Scientist: A tryptophan sits on a loop of this target, near a run of helical valines and alanines. The protein is a coenzyme Q-binding COQ10 START domain-containing protein from Sordariales, and the binder is a 91-residue minibinder.

Target sequence: MAPFSLPADTAFPSDKAAVLPAPLPTPSHGPGGSFTIASSTRINAPPSKCLDIVRNAADYPSWNPFCRLVKIDSQPSPPPPSTTTTTTTTTLPPDHLHLGTVFTFDVHFNPSPDSKPSTRSQERVSVLEDITDPSSKKVIGHRIGWVQIGPQPDWMLRCERIQEFVQVEAPDGKEGVTTTEYRNWETFYGAVAVVVRLAAGEGVRRGFEGWMGGLKKKAEEGGGN

Starting binder: RKVKVFKISATPDDDDSDDDEDEEDLKDLLSKFKDSDVVADLIQFLLGFDPESPSEDSESFPLDDDESLSVRIYETEEGGNYRYTFVIVLT

Structure prediction before any mutation:
Amino acid sequence: MAPFSLPADTAFPSDKAAVLPAPLPTPSHGPGGSFTIASSTRINAPPSKCLDIVRNAADYPSWNPFCRLVKIDSQPSPPPPSTTTTTTTTTLPPDHLHLGTVFTFDVHFNPSPDSKPSTRSQERVSVLEDITDPSSKKVIGHRIGWVQIGPQPDWMLRCERIQEFVQVEAPDGKEGVTTTEYRNWETFYGAVAVVVRLAAGEGVRRGFEGWMGGLKKKAEEGGGN
Amino acid sequence: RKVKVFKISATPDDDDSDDDEDEEDLKDLLSKFKDSDVVADLIQFLLGFDPESPSEDSESFPLDDDESLSVRIYETEEGGNYRYTFVIVLT
Repeated sequence: MAPFSLPADTAFPSDKAAVLPAPLPTPSHGPGGSFTIASSTRINAPPSKCLDIVRNAADYPSWNPFCRLVKIDSQPSPPPPSTTTTTTTTTLPPDHLHLGTVFTFDVHFNPSPDSKPSTRSQERVSVLEDITDPSSKKVIGHRIGWVQIGPQPDWMLRCERIQEFVQVEAPDGKEGVTTTEYRNWETFYGAVAVVVRLAAGEGVRRGFEGWMGGLKKKAEEGGGN
Repeated sequence: RKVKVFKISATPDDDDSDDDEDEEDLKDLLSKFKDSDVVADLIQFLLGFDPESPSEDSESFPLDDDESLSVRIYETEEGGNYRYTFVIVLT
């Protein structure tokens, strides 16, 4: 089975978020979306540090102006231990996102620090995997994603959000600095996706910019290890 | 003096946006509620819709003094196929 990949010439908005000219596929739902909102930036921190921030559900209030609280609704059964190391991973950390974790975001379309959540969105982590350079076979990054879940039928409304953290060489040749290319997109599918775009698209777009900026700032604290 | 009605019709098997030319009218209607709790409540209504539920498939959202936004979802059956119509009404 081939790993998931985007079309080779896919362009992401740099340092901003935008509705793309054409929707992108996602691993769980494939092609055929109605619209995609996407964003990207460079983060002066390793991909693993960026991923760890996104996985740490308890710490979202400290950095994320868009999704300010994450409630873990359920955790999956632990995967079997992969090696002979001290099976210390037989229990999943209860405050972290894992493949199959079900959780709920408090989503704030209003950027005011005192705003109440605009909506709550339940999600399931659908993707948590390494990105491997096909030529060198080395792990160069990470991918995490989640699908919205609810009682609505799939033909009516579905969405999946994907975030990728890929190691890149610093463009200025800054020695010893690890830089991550952060790419984020969410694709909305279904008959009423147009209503979501018209009603909430700007809120999501602005929210993605806030998420991206908060993540970058948090990851770059303490230097670019 | 009445109501603006916007319809989106779809069938599960025959993906058809129908491209109601009223998209600009829907955009104009929804722009009156930018960043409002009503937009969020509309989204929550759509996310909570369950065609297997016996509950009412409609919701109304008060806006200004004498305005409200309501959403209703209809299921109709013709020839063994189901069609769903999403009707958004400003009154």

How do they meet?

Colleague: Every structure here, and every gain, loss or unchanged outcome, is computed rather than measured. The binder's Pro12, Tyr84 and Phe86 start against that tryptophan, Trp155. Its two helices cover the target's helical stretch from Val194 to Ala200, and the loop after the second helix follows target residues Pro151 to Pro153. All the target residues we discuss are numbered above 100.

Scientist: The starting binder is our reference until a trial beats it. What is the expected affinity change for Asp50Leu with Tyr84Met?

Colleague: A large predicted decrease. In the reference, loop residue Asp50 rests on the target's Pro151, and Tyr84, on the fourth strand, lies against Trp155. The variant has no reliable bound arrangement, so its contacts cannot be read. Losing an aromatic partner for the tryptophan could be costly, but either mutation may be responsible.

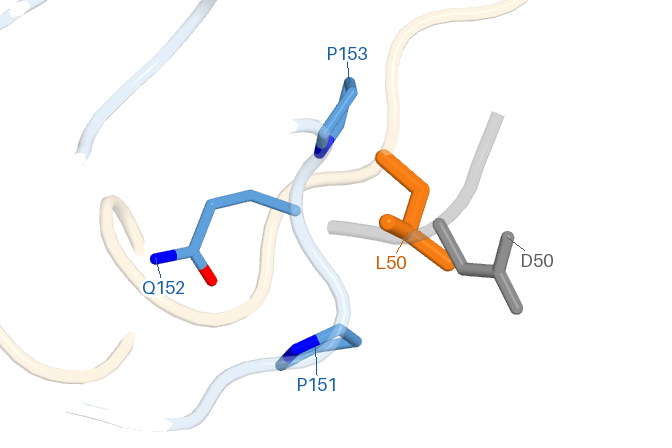
Asp50Leu near Pro151, Gln152 and Pro153, with the old side chain gray, the new one orange and target residues blue. Only one of the repeated predictions is pictured each time, with dashes for its possible hydrogen bonds; the text counts only contacts that most of the models share.

Scientist: How do Leu47Ala and Ile88Val affect recognition of the target?

Colleague: Predicted recognition suffers badly. Leu47, on the second helix, touches the target's Gln148, and Ile88, on the fourth strand, touches Val195. Again the variant cannot be placed with confidence. Both mutations shorten nonpolar side chains and may leave gaps, though their effects cannot be separated.

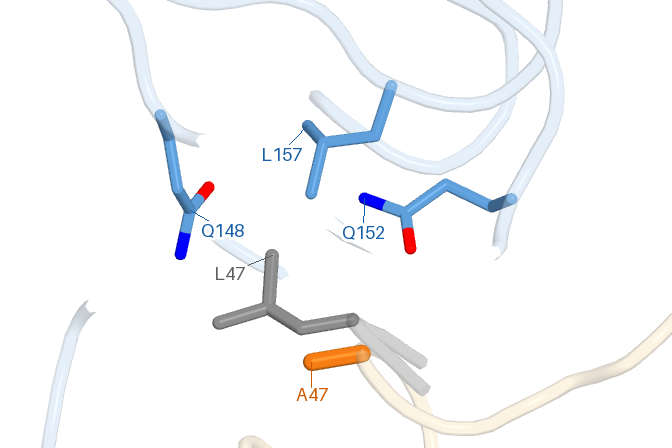
Leu47Ala beside the target's Gln148, Gln152 and Leu157.

Scientist: Should Ser36Glu and Gly48Asn go into the affinity-maturation round?

Colleague: Yes; they are predicted to boost binding, and this variant becomes the reference. Ser36, on the second helix, had no stable partner. The longer, negative glutamate reaches the target's Asn110 and forms a salt bridge with Arg206, replacing the one from binder Asp35. Position 48 only grazes Pro151 either way. Other contacts shift too, with Val39 gaining the target's Ala200 and Gln44 losing its hydrogen bond to Thr119. Glu36 is the likelier contributor, but it is not tested alone.

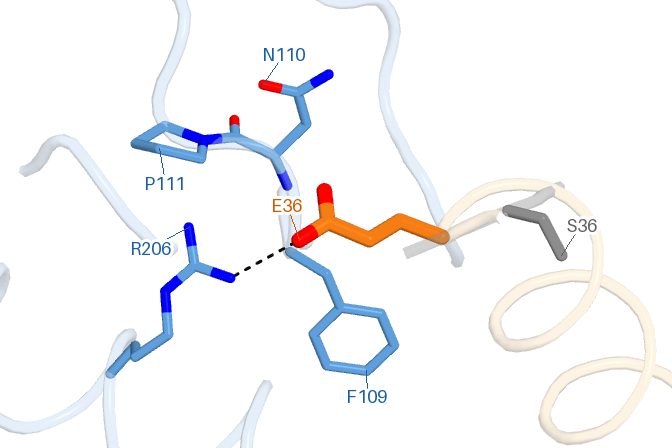
Ser36Glu with the target's Phe109, Asn110, Pro111 and Arg206.

Scientist: Could Asp37Ala with Ser58Thr give the binder a tighter hold?

Colleague: No, the modelled hold stays similar. Neither position 37, on the second helix, nor 58, on the second strand, keeps steady contact with the target before or after. The reference stands.

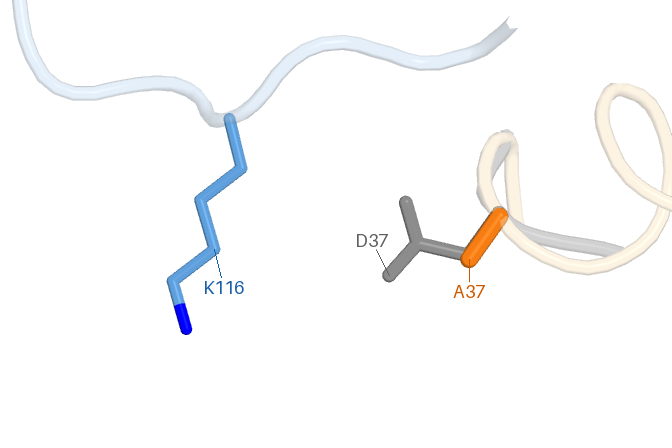
Asp37Ala near the target's Lys116.

Scientist: What affinity change is expected from Val3Glu?

Colleague: None to speak of in the prediction. This loop position near the binder's N-terminus is clear of the target with either residue, so the added charge presumably finds nothing there to attract or repel.

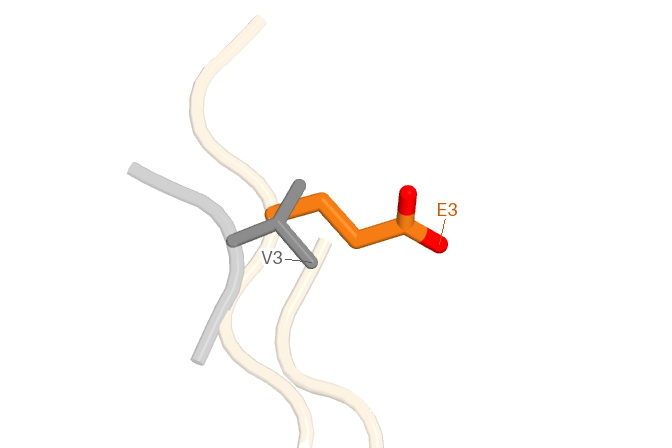
Val3Glu, with no target residue close enough to draw.

Scientist: Help me understand the effect of Gln44Lys and Ile88Thr on recognition.

Colleague: Recognition is predicted to suffer. Gln44, on the second helix, hydrogen-bonds to the backbone of the target's Arg120, whereas lysine merely brushes Thr119. The smaller, more polar Thr88 gives up isoleucine's contact with Val195. Binder Leu47 gains the target's Leu157, but Leu26 loses Val194. Either mutation could account for the decline.

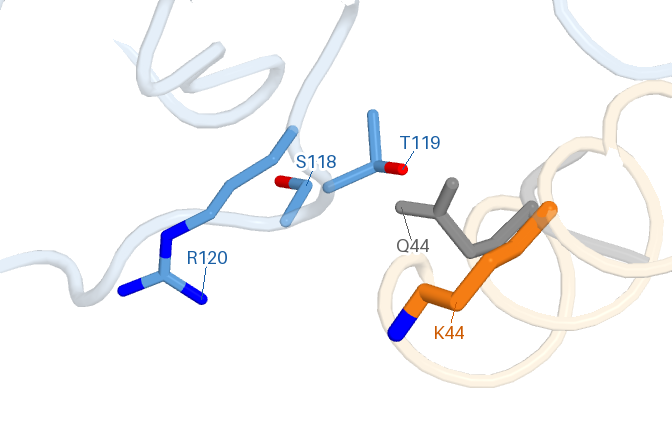
Gln44Lys beside the target's Ser118, Thr119 and Arg120.

Scientist: Does Leu46Met belong in the maturation round?

Colleague: No; it seems to undermine predicted binding severely. Leu46, on the second helix, rests on the target's Met156, while methionine turns to Val192 and Val195. Binder Ser17 and Asp37 pick up contacts, but Gln44 loses its bond to Arg120, Leu47 leaves Gln148 and Leu26 leaves Val194. I infer that the longer, unbranched side chain changes how the helix sits, even though it is still hydrophobic.

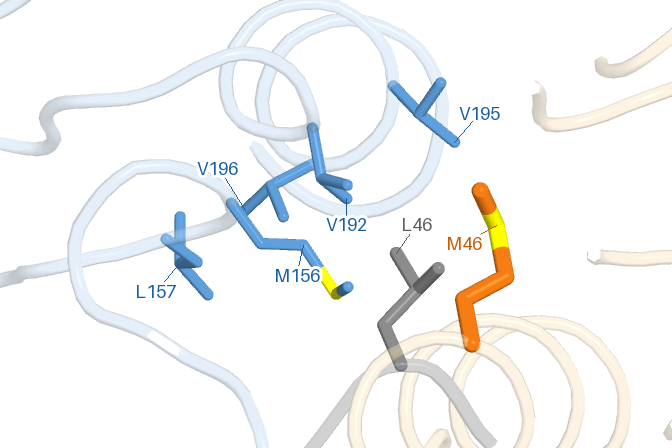
Leu46Met among the target's Met156, Leu157, Val192, Val195 and Val196.

Scientist: Could Ile8Val together with Ala10Ile tighten the hold?

Colleague: No, the computed hold is about the same. Both lie on the first strand. Ile8 touches the target's Ala191, while the shorter valine just skims Val192. Position 10 meets Trp155 as either alanine or isoleucine. Shrinking one side chain might offset enlarging its neighbour, or neither may matter much.

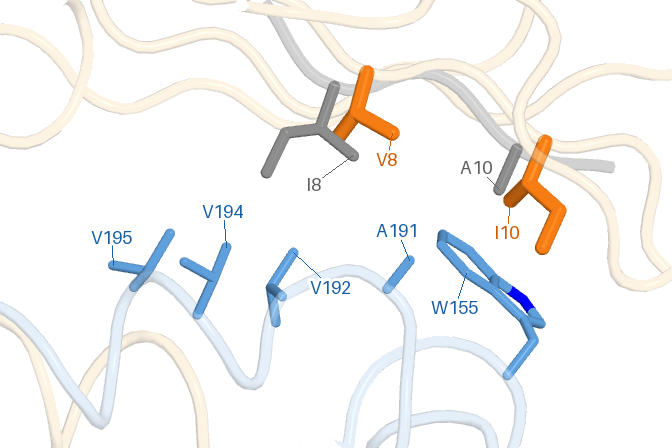
Ile8Val and Ala10Ile near the target's Trp155, Ala191 and Val192.

Scientist: What is the expected affinity change for Glu59Leu?

Colleague: A predicted increase, making this the new reference. Position 59, on the second strand, has no steady target contact as either residue, so the interface does not explain the gain. Leucine might suit the strand better, or removing a charge might help this very acidic binder, but both are guesses.

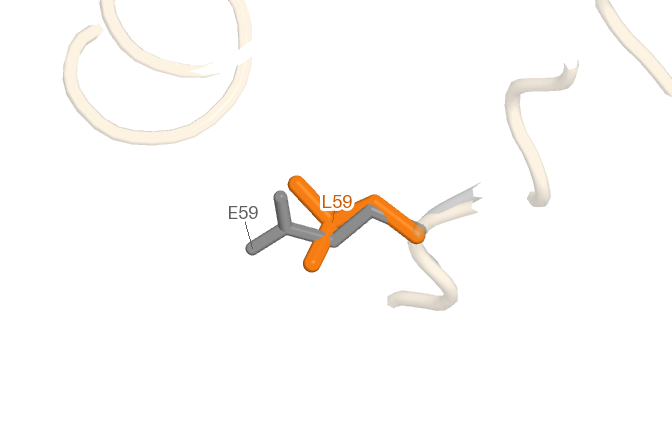
Glu59Leu, with no target residue near enough to show.

Scientist: What do Asp18Val and Lys27Arg do to recognition?

Colleague: Modelled recognition improves, and both are carried into the reference. Loop residue Asp18 had no lasting contact, whereas valine settles against the target's Val194, a natural nonpolar pairing. On the first helix, Arg27 keeps lysine's contact with Leu198 but puts positive charge near the target's Arg197. Binder Leu26 also loses Val195, and Leu46 loses Met156. Val18 offers the more plausible explanation, though the pair is not separated.

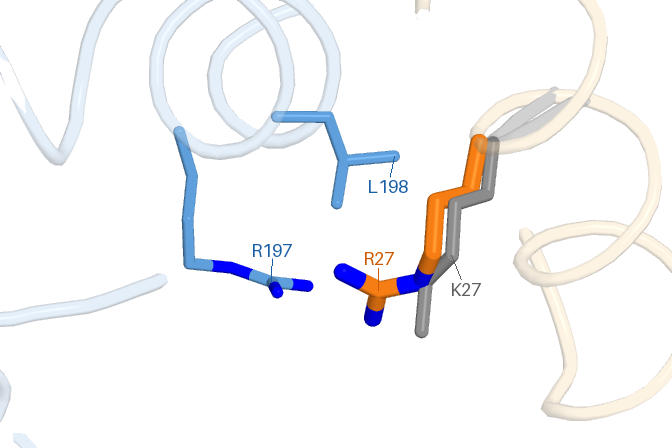
Lys27Arg next to the target's Arg197 and Leu198.

Scientist: Should Ile8Thr go forward for maturation?

Colleague: No; it is predicted to weaken binding. The first strand gives up Ile8's contact with the target's Ala191, and threonine touches Trp155 instead, while binder Leu46 regains Met156. The similarly sized valine was tolerated here, albeit alongside Ala10Ile, so the hydroxyl in nonpolar surroundings may be the trouble.

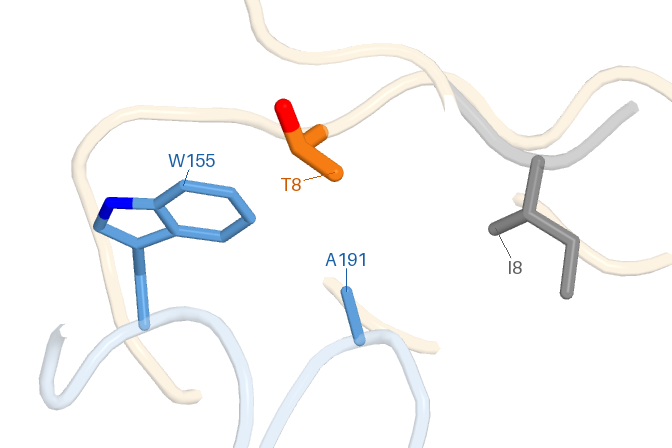
Ile8Thr near the target's Trp155 and Ala191, with the old binder laid onto the new pose.

Scientist: Could Val18Ile and Phe86Tyr strengthen the grip?

Colleague: No, the predicted grip is much looser. Position 18 still touches the target's Val194, and position 86, on the fourth strand, still touches Val192 and Val195, so the contacts do not explain it. Tyrosine's hydroxyl may be poorly accommodated among valines, or isoleucine may crowd its site.

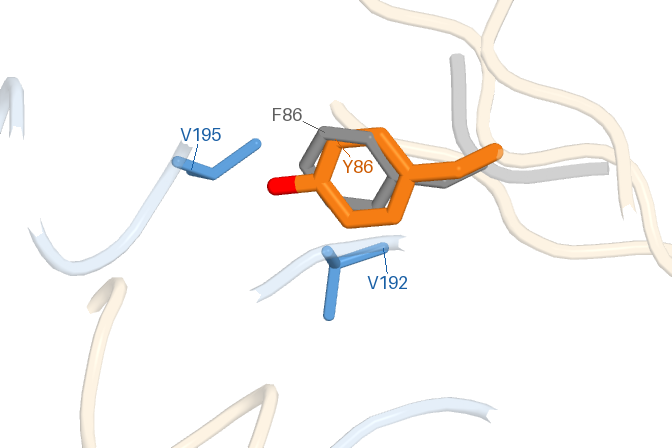
Phe86Tyr against the target's Val192 and Val195.

Scientist: What change in affinity would you expect from Asp20Leu with Ala40Tyr?

Colleague: A decrease, by the prediction. Leu20, on the first helix, reaches the target's Val194, which aspartate did not. On the second helix, Ala40 touches Ser118, and tyrosine adds Thr119. Elsewhere, binder Val18 gains Ala191, Leu42 gains Val195 and Gln44 hydrogen-bonds to Thr119. These added contacts leave the decline unexplained; strain from the bulkier side chains is one possibility.

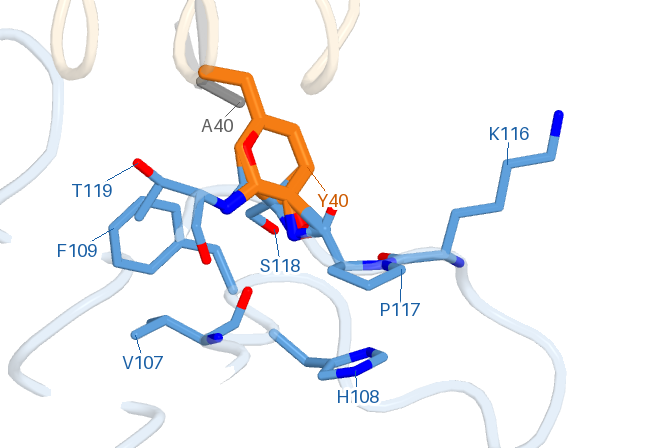
Ala40Tyr near the target's Phe109, Pro117, Ser118 and Thr119.

Scientist: And how does recognition respond when Ala40Tyr is paired with Asp37Ala?

Colleague: It looks essentially the same in the prediction. Tyr40 extends beyond alanine's Ser118 contact to the target's Phe109, Pro117 and Thr119, and hydrogen-bonds to the Phe109 backbone. Ala37 grazes Pro117, where aspartate had no steady partner. Binder Ile43 and Gln44 stop nestling against Thr119, although Gln44 gains a hydrogen bond to it. The ring can evidently fit here, perhaps by trading old contacts for new.

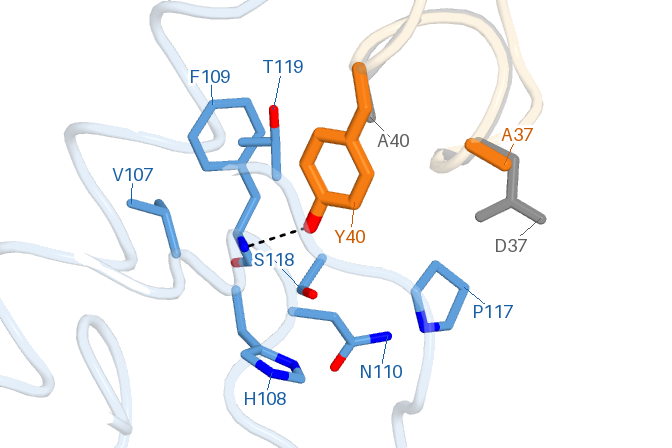
Ala40Tyr and Asp37Ala with the target's Phe109, Pro117, Ser118 and Thr119.

Scientist: Should Asp50Asn enter the maturation round?

Colleague: It is optional; predicted binding seems unaffected, and the reference stays. Both residues rest on the target's Pro151, so this loop position apparently does not need its charge. That leaves open whether leucine was to blame in the first trial.

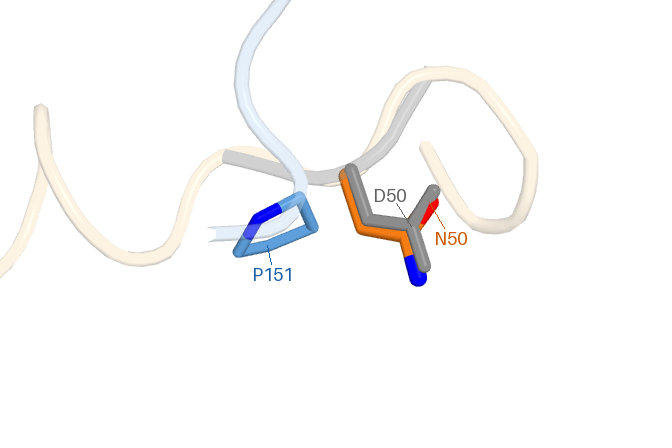
Asp50Asn beside the target's Pro151.

Scientist: Could Ala10Ile combined with Ala40Tyr give a tighter hold?

Colleague: No, the modelled hold is far looser. Ile10 keeps the target's Trp155 and adds Ala191, which binder Ile8 loses. Tyr40 keeps Ser118 and adds Phe109, without the backbone hydrogen bond. Binder Leu42 and Leu46 gain Val195 as Leu30 loses it, and Ile43 leaves Thr119. Each mutation has appeared in a neutral pair, so context seems to matter. Perhaps Ile10 crowds the full-sized Ile8, or enlarging both sites disturbs the fit.

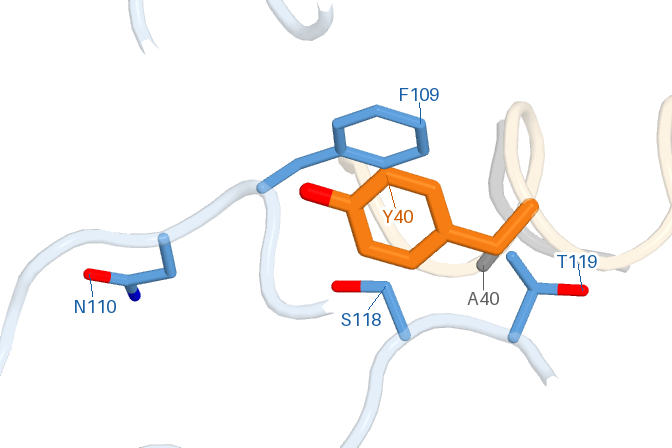
Ala40Tyr with the target's Phe109, Asn110, Ser118 and Thr119.

Scientist: What is the expected affinity change for Asp50Asn with Pro51Ser?

Colleague: Hardly any is predicted. Asn50 retains the target's Pro151, while serine only brushes Pro153, on which Pro51 rested. Since Asp50Asn alone is neutral, that proline-to-proline contact in the loop probably contributes little.

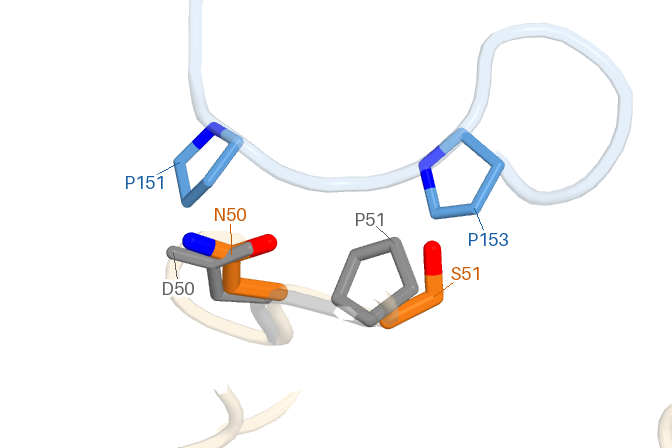
Pro51Ser and Asp50Asn near the target's Pro151 and Pro153.

Scientist: How does Leu47Met affect recognition?

Colleague: Computed recognition is essentially unchanged. Methionine keeps leucine's contact with the target's Gln148 and also reaches Ser121. This helical position seems to accept a flexible side chain of similar bulk, unlike neighbouring position 46.

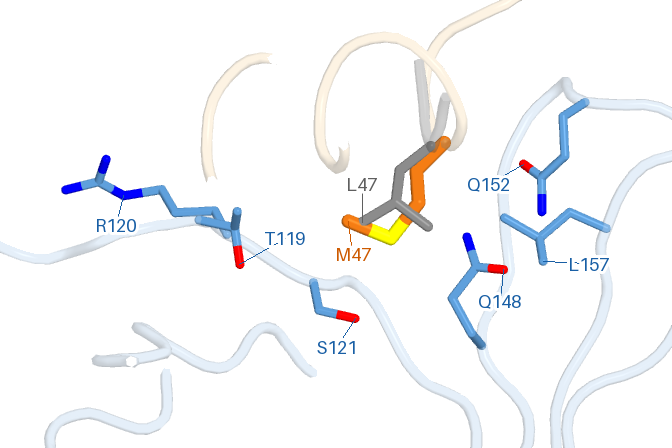
Leu47Met beside the target's Ser121, Gln148, Gln152 and Leu157.

Scientist: Which design comes out best overall?

Colleague: The reference carrying Asp18Val, Lys27Arg, Ser36Glu, Gly48Asn and Glu59Leu. Its predicted binding is far better than the starting binder's, and its interface is modelled with confidence.

Final binder: RKVKVFKISATPDDDDSVDDEDEEDLRDLLSKFKDEDVVADLIQFLLNFDPESPSEDSLSFPLDDDESLSVRIYETEEGGNYRYTFVIVLT

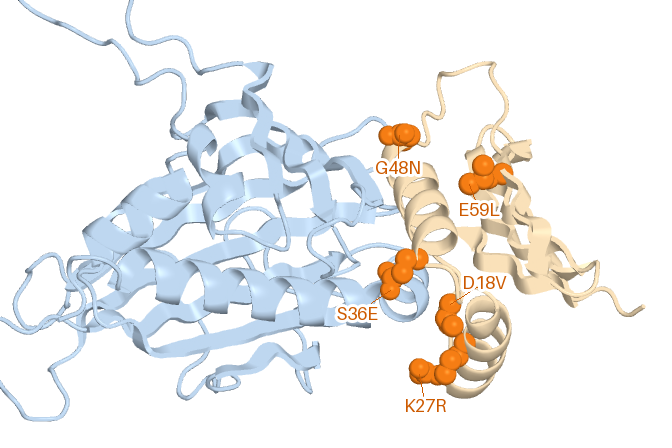
The final complex, with the target pale blue, the binder pale orange and side chains that differ from the start as orange spheres.

Scientist: So what does this target want from a binder?

Colleague: The predictions favor a closely fitted nonpolar surface over the target's Ala191 to Ala200. The binder supplies it through Ile8, Val18, Leu26, Leu30, Val39, Ile43, Leu46 and Phe86, while Ala10, Pro12 and the aromatic Tyr84 meet Trp155.

Around that surface, the favored design has acidic Glu23 and Glu36 facing the target's Arg197 and Arg206. Gln44 hydrogen-bonds to the Arg120 backbone, and Phe49 makes a backbone bond with Gln152 while covering Pro153 and Met156. Several of these residues are never varied, so their roles rest on the modelled structure. Leu59 is favored too, for reasons the contacts do not reveal.

The clearest things to avoid are methionine at 46 and threonine at 8. Paired trials also suggest caution with replacing Gln44, Tyr84 or Phe86, shrinking Leu47 or Ile88, and adding bulk at 10 and 40 together. Positions 3, 37, 50, 51 and 58 tolerate some substitutions, but extra contacts alone do not promise better predicted binding.